The target is a Retrotransposon Copia-like N-terminal domain-containing protein from Poales.

Target sequence: MAGSSSSASGIASMLTHPVSEKLAKNNHATWKAQVVATMRGARLEGYLTGKATAPAAELDGKDGDKGVKVVNPAYDDWLASDQQVLSFLLASVSKEVLTQIATKTTAVDAWRTIETMFSSQKRARAVNTRLALSTTHKGI

Starting antibody Fv, with heavy (H:) and light (L:) chains each numbered sequentially: VH: EVQLLESGGGLVQPGGSLRLSCAASGFSFSILYTGWVRQAPGKGLEWVSSIIGSGGFTYYADSVKGRFTISRDNSKNTLYLQMNSLRAEDTAVYYCAKVDPRRGSLAFAYWGQGTLVTVSS VL: DIQMTQSPSSLSASVGDRVTITCRASQYIDDDLNWYQQKPGKAPKLLIYSADTLQSGVPSRFSGSGSGTDFTLTISSLQPEDFATYYCQQNAIFPITFGQGTKVEIK

Folding the sequences together gives this model.
């Protein structure tokens, strides 16, 4: 991990302060306020909004090595930060919400999935149906 | 270019064990999002197991839960599948498959050539 | 678990034909649907991800459409190298599941 280890002190502090309640169907606004405040404090909100875009994974080599691709250290830094934000999101949701976002591989896609689940009256109805299906008791 | 190379397949008796390995190479990716997909002779594709994320969360198909264990060694860039209590229905070609996390989804963009596991007496 | 049902199970078509393969999910999966091509004796190859996004290096005659539960893979002008089996796969929720496959034969 090139060049990012000393800049991670704010992230480590933020990882010790989880949300007060895990995201469930009735607490989205309170949960969101805490997550956004945490991400702003760590300067990581761009990973939720998508403004922290992934840089190229490889760069062209130096003049003497024409055509040779080299690893871009900025990509590794981006991936490390994105995956920390994603890990925070996954730890901050109830089991029922987790089953809906476990397959998302970036913080922005997990975030957008959550926001789609909890937005508008039509989408609130869809979220309630999905959560009800995931918690439905066995039966006839 | 990302390349995946499986090894460890072979013939084994029912109740036996095998350990499959998948060596990954490439400069752009880690093995954070990898899995095993199998294909019985003449049959379709069946997802077996995945290990995802920096936390190493593991998921298994119901048909292999409790018998198979997925793991990885990030320092060797290698994925493993420990297969115990093997049954005849586990006979298949086992593919190692990898996701590019930047796509936001579990689409298997990279595949190895497969390694054959045969479980018979 | 989400079951993925492909139709048809097999088809025969001539070079130049438009070929359509469908995939139905047993539950709503938004656009979390991928398509793969597999030739005999070879590993699968990703064609389409997120229902309609073409993977790099895949010919433009392949396209995907649909959302929710009903999805379609289309080959606009079938070529001899398109003889293969095609699979859909959902990644909305674990366990990951594939359709049973569609074998495309060239007349």
């Amino acid at each position: 991990m090139a060049g990012s280890s000393s800049s991670a002190s704010g992230i480590a502090s933020m990882l010790t302060h989880p949300v007060s309640e895990k995201l469930a169907k009735n607490n989205h606004a309170t949960w969101k306020a805490q997550v956004v405040a945490t991400m702003r404090g760590a300067r990581l909100e761009g990973y939720l909004t998508g403004k922290a875009t992934a840089p190229a994974a490889e760069l062209d080599g130096k003049d003497g090595d024409k055509g040779v691709k080299v690893v871009n250290p900025a990509y590794d830094d981006w991936l490390a930060s994105d995956q920390q934000v994603l890990s925070f999101l996954l730890a901050s949701v109830s089991k029922e919400v987790l089953t809906q976002i476990a397959t998302k591989t970036t913080a922005v896609d997990a975030w957008r999935t959550i926001e789609t689940m909890f937005s508008s009256q039509k989408r609130a109805r869809a979220v309630n149906t999905r959560l009800a299906l995931s918690t439905t008791h066995k039966g006839i | 270019e990302v390349q995946l190379l499986e090894s460890g397949g072979g013939l084994v008796q029912p109740g036996g064990s095998l350990r499959l390995s998948c060596a990954a190479s490439g400069f752009s990716f880690s093995i954070l999002y990898t899995g095993w997909v199998r294909q019985a002779p003449g049959k379709g594709l069946e997802w077996v197991s995945s290990i995802i994320g920096s936390g190493g969360f593991t998921y298994y198909a119901d048909s292999v839960k409790g018998r198979f264990t997925i793991s990885r060694d990030n320092s060797k860039n290698t994925l493993y599948l420990q297969m115990n209590s093997l049954r005849a229905e586990d006979t298949a070609v086992y593919y190692c498959a990898k996701v590019d996390p930047r796509r936001g989804s579990l689409a298997f963009a990279y595949w190895g050539q497969g390694t054959l596991v045969t479980v018979s007496s | 678990d989400i079951q993925m049902t492909q139709s048809p199970s097999s088809l025969s078509a001539s070079v130049g034909d438009r070929v359509t393969i469908t995939c139905r999910a047993s539950q709503y999966i938004d656009d979390d649907l991928n398509w793969y091509q597999q030739k005999p004796g070879k590993a699968p190859k990703l064609l389409i991800y997120s229902a309609d996004t073409l993977q790099s290096g895949v010919p433009s005659r392949f396209s995907g459409s649909g959302s929710g539960t009903d999805f379609t893979l289309t080959i606009s002008s079938l070529q001899p190298e398109d003889f293969a089996t095609y699979y859909c796969q959902q990644n909305a929720i674990f366990p990951i599941t594939f359709g049973q496959g569609t074998k495309v034969e060239i007349k």

All structures and effects on binding described here come from computation rather than experiment.

The first candidate, L:A92->Y + L:F94->W, is expected to reduce affinity, so the starting design remains the parent. In CDR-L3, position 92 keeps its backbone hydrogen bond to target T103, while the tryptophan covers target A102 and T103 as the phenylalanine did and adds a bond to the A102 backbone. The pose shifts, and H:S28 bonds to target D76. These added contacts do not explain the loss, though the larger rings may fit less comfortably.

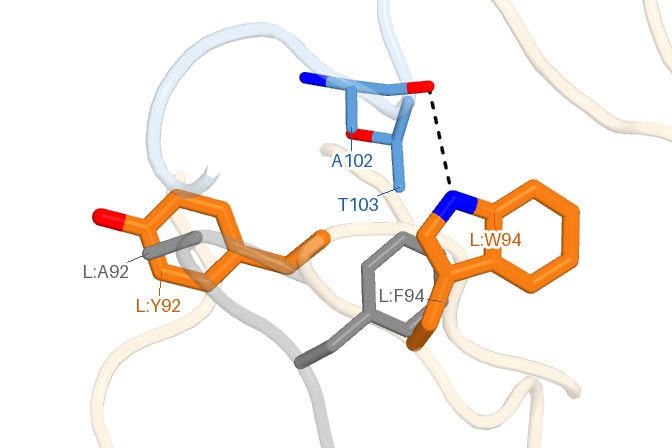
L:A92->Y + L:F94->W beside target A102 and T103, with old side chains gray, new ones orange and target residues blue. The close-ups each come from a single predicted structure, whose polar contacts are dashed; the text counts only contacts that most of the models share.

H:Y33->H + H:G104->A gives a predicted loss. The CDR-H1 tyrosine hydrogen-bonds to target Q83 and rests on T105, whereas the shorter histidine holds no lasting contact. In CDR-H3, the alanine and H:P101 lack the parent's backbone bonds to target T105, although H:R103 picks one up. Either mutation could be responsible.

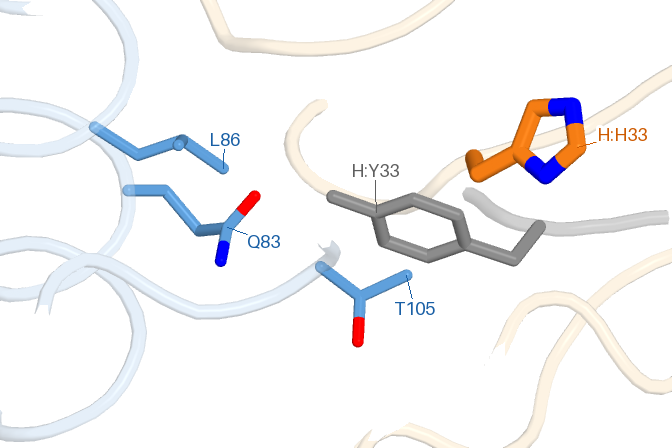
H:Y33->H with target Q83, L86 and T105.

H:Y33->E + H:S105->E is expected to reduce affinity sharply. H:E33 still lies against target Q83 and T105, but CDR-H3 positions 101, 104 and 105 all lose their backbone bonds to T105. New bonds from H:S28 and H:S54 do not compensate. Burying carboxylates against this uncharged patch is probably costly.

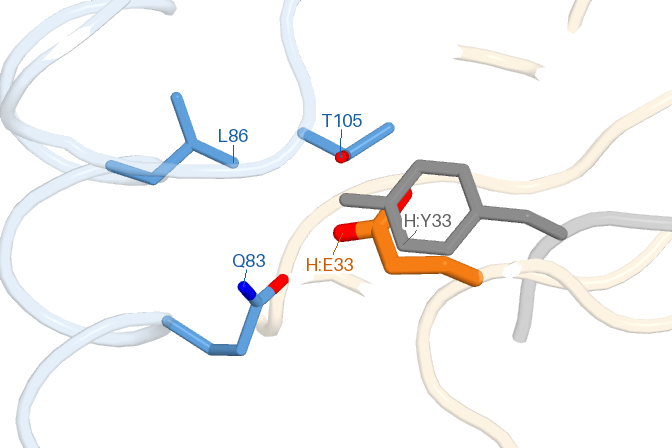
H:Y33->E near target Q83, L86 and T105.

For H:G104->N + L:A92->D, the predicted loss is large. In the parent, these residues bond through their backbones to target T105 and T103, respectively. The mutant cannot be placed reliably on the target, so there are no new contacts to interpret.

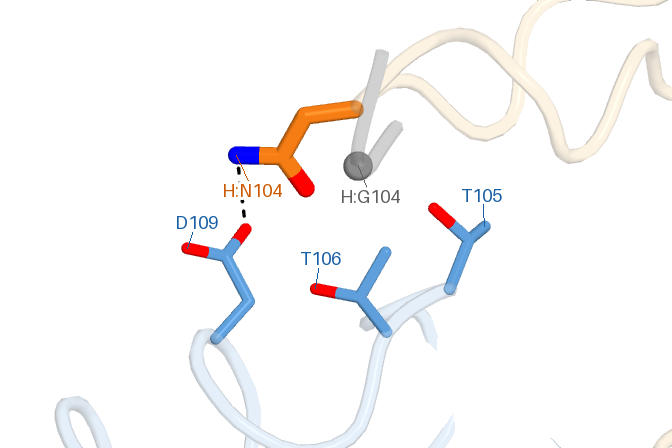
H:G104->N with target T105, T106 and D109.

H:S105->G is expected to enhance affinity and becomes the parent. The serine's backbone bond to target T105 disappears, and the glycine only grazes T103 and T105, so contacts alone do not account for the gain. Glycine may let CDR-H3 turn with less strain or crowding against the target loop.

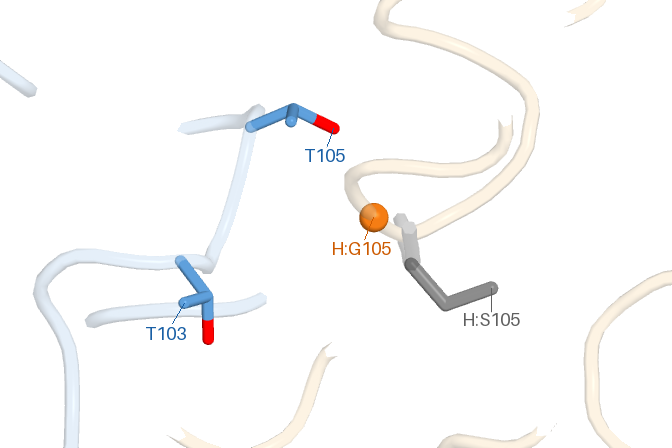
H:S105->G beside target T103 and T105.

H:S28->I leaves predicted affinity about the same and is not kept. The CDR-H1 serine skims target V71 and D76, and isoleucine only brushes D76, apparently finding little surface to bury. Elsewhere H:I52 settles against target A102, without evident benefit.

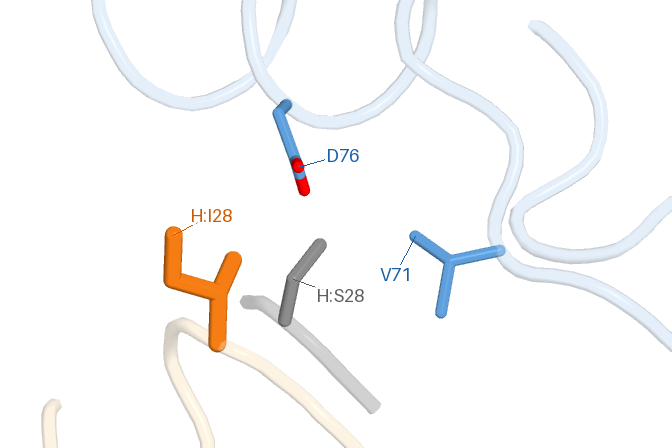
H:S28->I near target V71 and D76.

With H:L106->V + L:N91->A, expected affinity is essentially unchanged, and the parent stays. Valine still packs against target T103, and the light-chain bond to T103 survives, as suits a bond made by the backbone. The pose shifts, and H:Y33 trades target Q83 for packing on L86 and a bond to the K104 backbone, suggesting that its Q83 bond is replaceable.

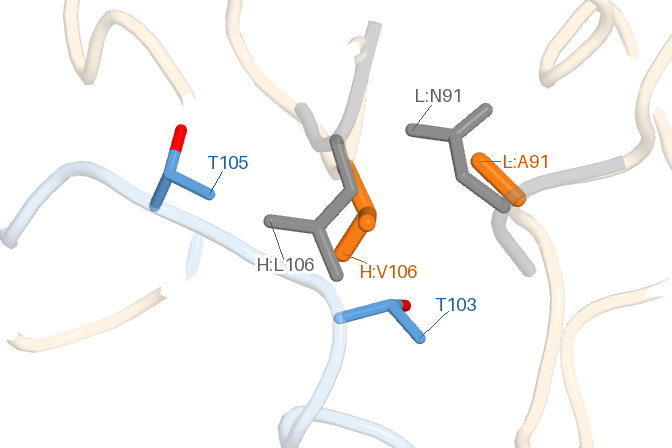
H:L106->V + L:N91->A with target T103 and T105.

A predicted loss follows H:R102->Y + H:L106->W. In CDR-H3, the tyrosine retains the arginine's contact with target Y75 but not A54, while the tryptophan extends from target T103 onto T105. Despite some added packing elsewhere, H:P101 leaves target L79 and H:F27 leaves V71. The bulky rings may displace their neighbours, but their effects cannot be separated.

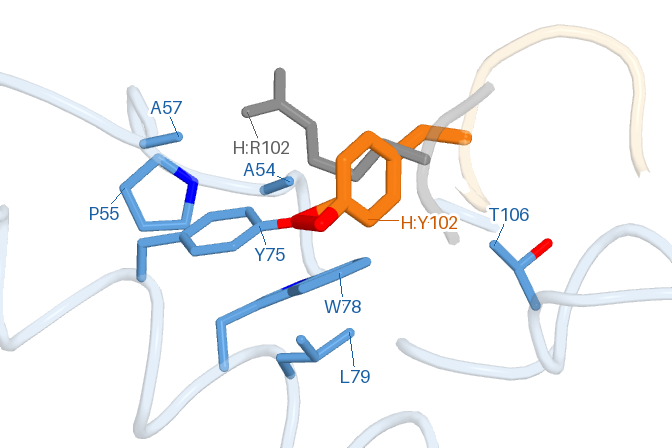
H:R102->Y among target residues including A54, Y75, W78 and L79.

H:G26->M + H:S28->T brings a predicted gain, and both mutations carry forward. The glycine lay at the edge of target V71, the methionine has no persistent partner, and the threonine only skims D76. H:F27 and H:F57 even lose their packing on target V71 and L90. The contacts leave this gain unexplained; an effect on the shape of CDR-H1 is one possibility.

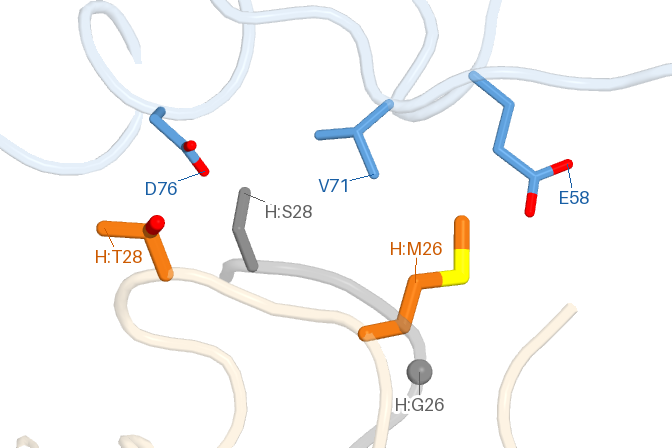
H:G26->M + H:S28->T with target E58, V71 and D76.

H:I31->L + H:L32->Y is expected to enhance affinity, making this candidate the parent. Where isoleucine had no stable contact, H:L31 lies across target D76, L79 and A80, and H:Y32 maintains the packing on L79. The pose shifts: H:T28 bonds to target D76, and H:F57 in CDR-H2 covers L90 and A91, while H:Y33 releases Q83 and H:S54 loses its bond to S87. Better nonpolar packing along the helix plausibly outweighs those lost bonds, though neither mutation can be credited alone.

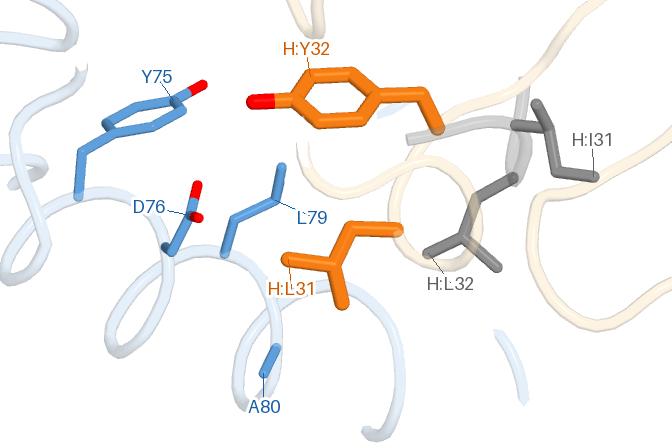
H:I31->L + H:L32->Y beside target Y75, D76, L79 and A80, with the old binder laid onto the new pose.

H:L106->I is predicted to be neutral and is not retained. Isoleucine preserves both the packing and the backbone-to-backbone bond with target T103, giving up only the contact with T105. Together with the earlier valine, this suggests that several aliphatic shapes will serve here.

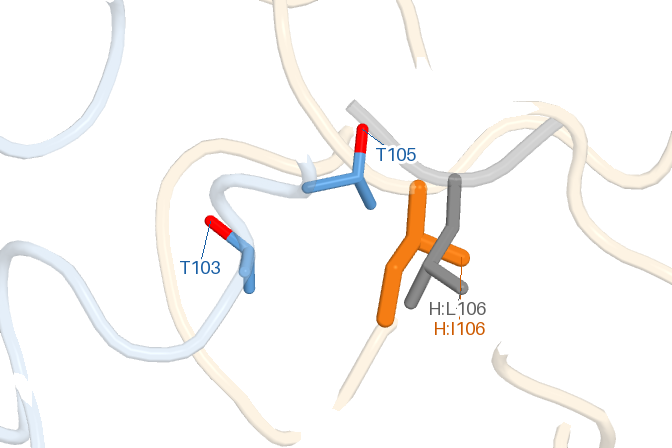
H:L106->I next to target T103 and T105.

H:I52->V + L:A92->Y makes no appreciable difference to predicted affinity, so the parent stands. In CDR-H2, the isoleucine only brushes the target helix from Q83 to L90, and valine merely grazes L90. H:Y33 and H:F57 gain packing on target L86 and L98, and L:Y92 keeps the backbone bond to T103. Tolerance of this tyrosine points toward L:F94->W as the first candidate's liability, although the backgrounds differ.

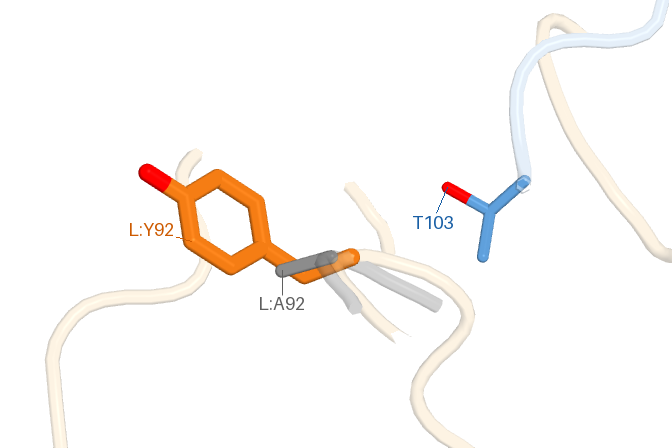
L:A92->Y beside target T103.

H:Y32->I is expected to reduce affinity. Both side chains pack against target L79, but with isoleucine H:L31 slips off D76, and the backbone bonds from H:R102 to target T105 and H:L106 to T103 disappear. New bonds from H:S54 and H:G105 do not make up for this. The tyrosine seems to help seat the surrounding loops in a way that a β-branched side chain does not.

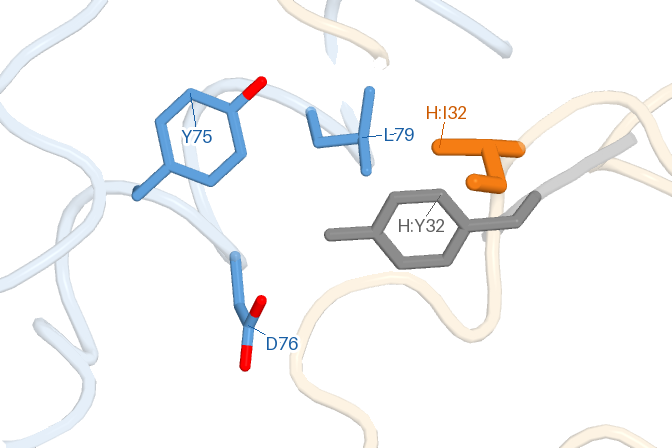
H:Y32->I with target Y75, D76 and L79.

H:R103->M + H:G105->Y yields a predicted loss. Methionine removes a positive charge near target R112 but finds no steady partner, while the tyrosine packs against target T103 and T105 and bonds to T105 through its backbone. H:P101 gains a backbone bond to T105 as H:R102 loses its own, and H:G104 lets go of target D109. Rearranging CDR-H3 may cost more than the added packing and charge relief return.

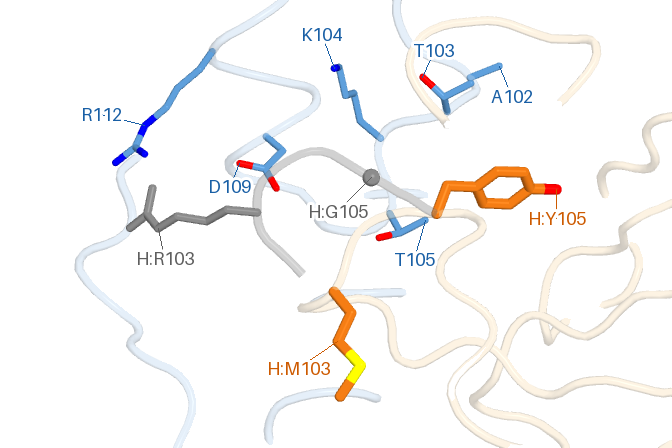
H:R103->M + H:G105->Y near target T103, T105, D109 and R112.

The best design carries H:G26->M + H:S28->T + H:I31->L + H:L32->Y + H:S105->G, with a large predicted gain in affinity over the start and a confidently modelled interface.

Final sequence: VH: EVQLLESGGGLVQPGGSLRLSCAASMFTFSLYYTGWVRQAPGKGLEWVSSIIGSGGFTYYADSVKGRFTISRDNSKNTLYLQMNSLRAEDTAVYYCAKVDPRRGGLAFAYWGQGTLVTVSS VL: DIQMTQSPSSLSASVGDRVTITCRASQYIDDDLNWYQQKPGKAPKLLIYSADTLQSGVPSRFSGSGSGTDFTLTISSLQPEDFATYYCQQNAIFPITFGQGTKVEIK

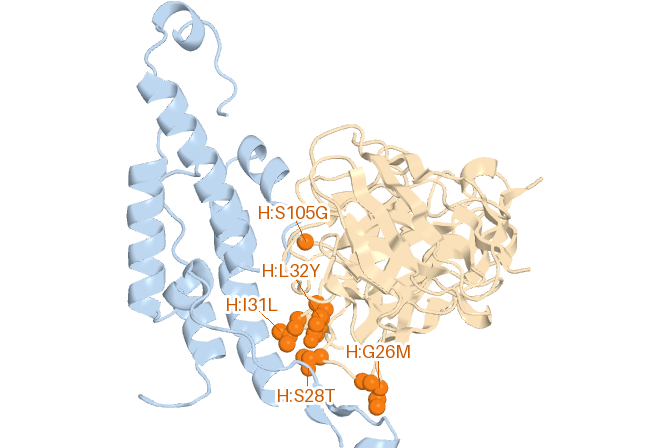
The whole final complex, with the target pale blue, the binder pale orange and side chains that differ from the start as orange spheres.

The predictions favor a binder that packs along the target's D76–A91 helical face while hydrogen-bonding to its A102–T105 loop. On the helix, that means a small hydrogen-bond donor at H:28 for D76, leucine at H:31 and tyrosine at H:32 around L79, and an aromatic ring at H:57 over L90 and A91. H:P101 spans the two regions, touching target L79 and T105.

Around the loop, much of the recognition uses the binder's backbone: H:L106, L:N91 and L:A92 bond to target T103, H:R102 to T105, and H:G104 to nearby D109. The favored arrangement has glycines at H:104 and H:105 and a medium aliphatic residue at H:106. It also retains H:Y33 on target T105, H:Y59 and L:F94 on A102, and the acidic L:D32 paired with K104.

The predictions argue against isoleucine at H:32. With less certainty, because these mutations came in pairs, they also disfavor replacing H:Y33, enlarging L:F94, adding bulk within CDR-H3, and especially placing new acidic side chains near target T103 and T105. An extra contact is no guarantee of a predicted gain, so each substitution is best judged by what happens to the neighbouring loops as well.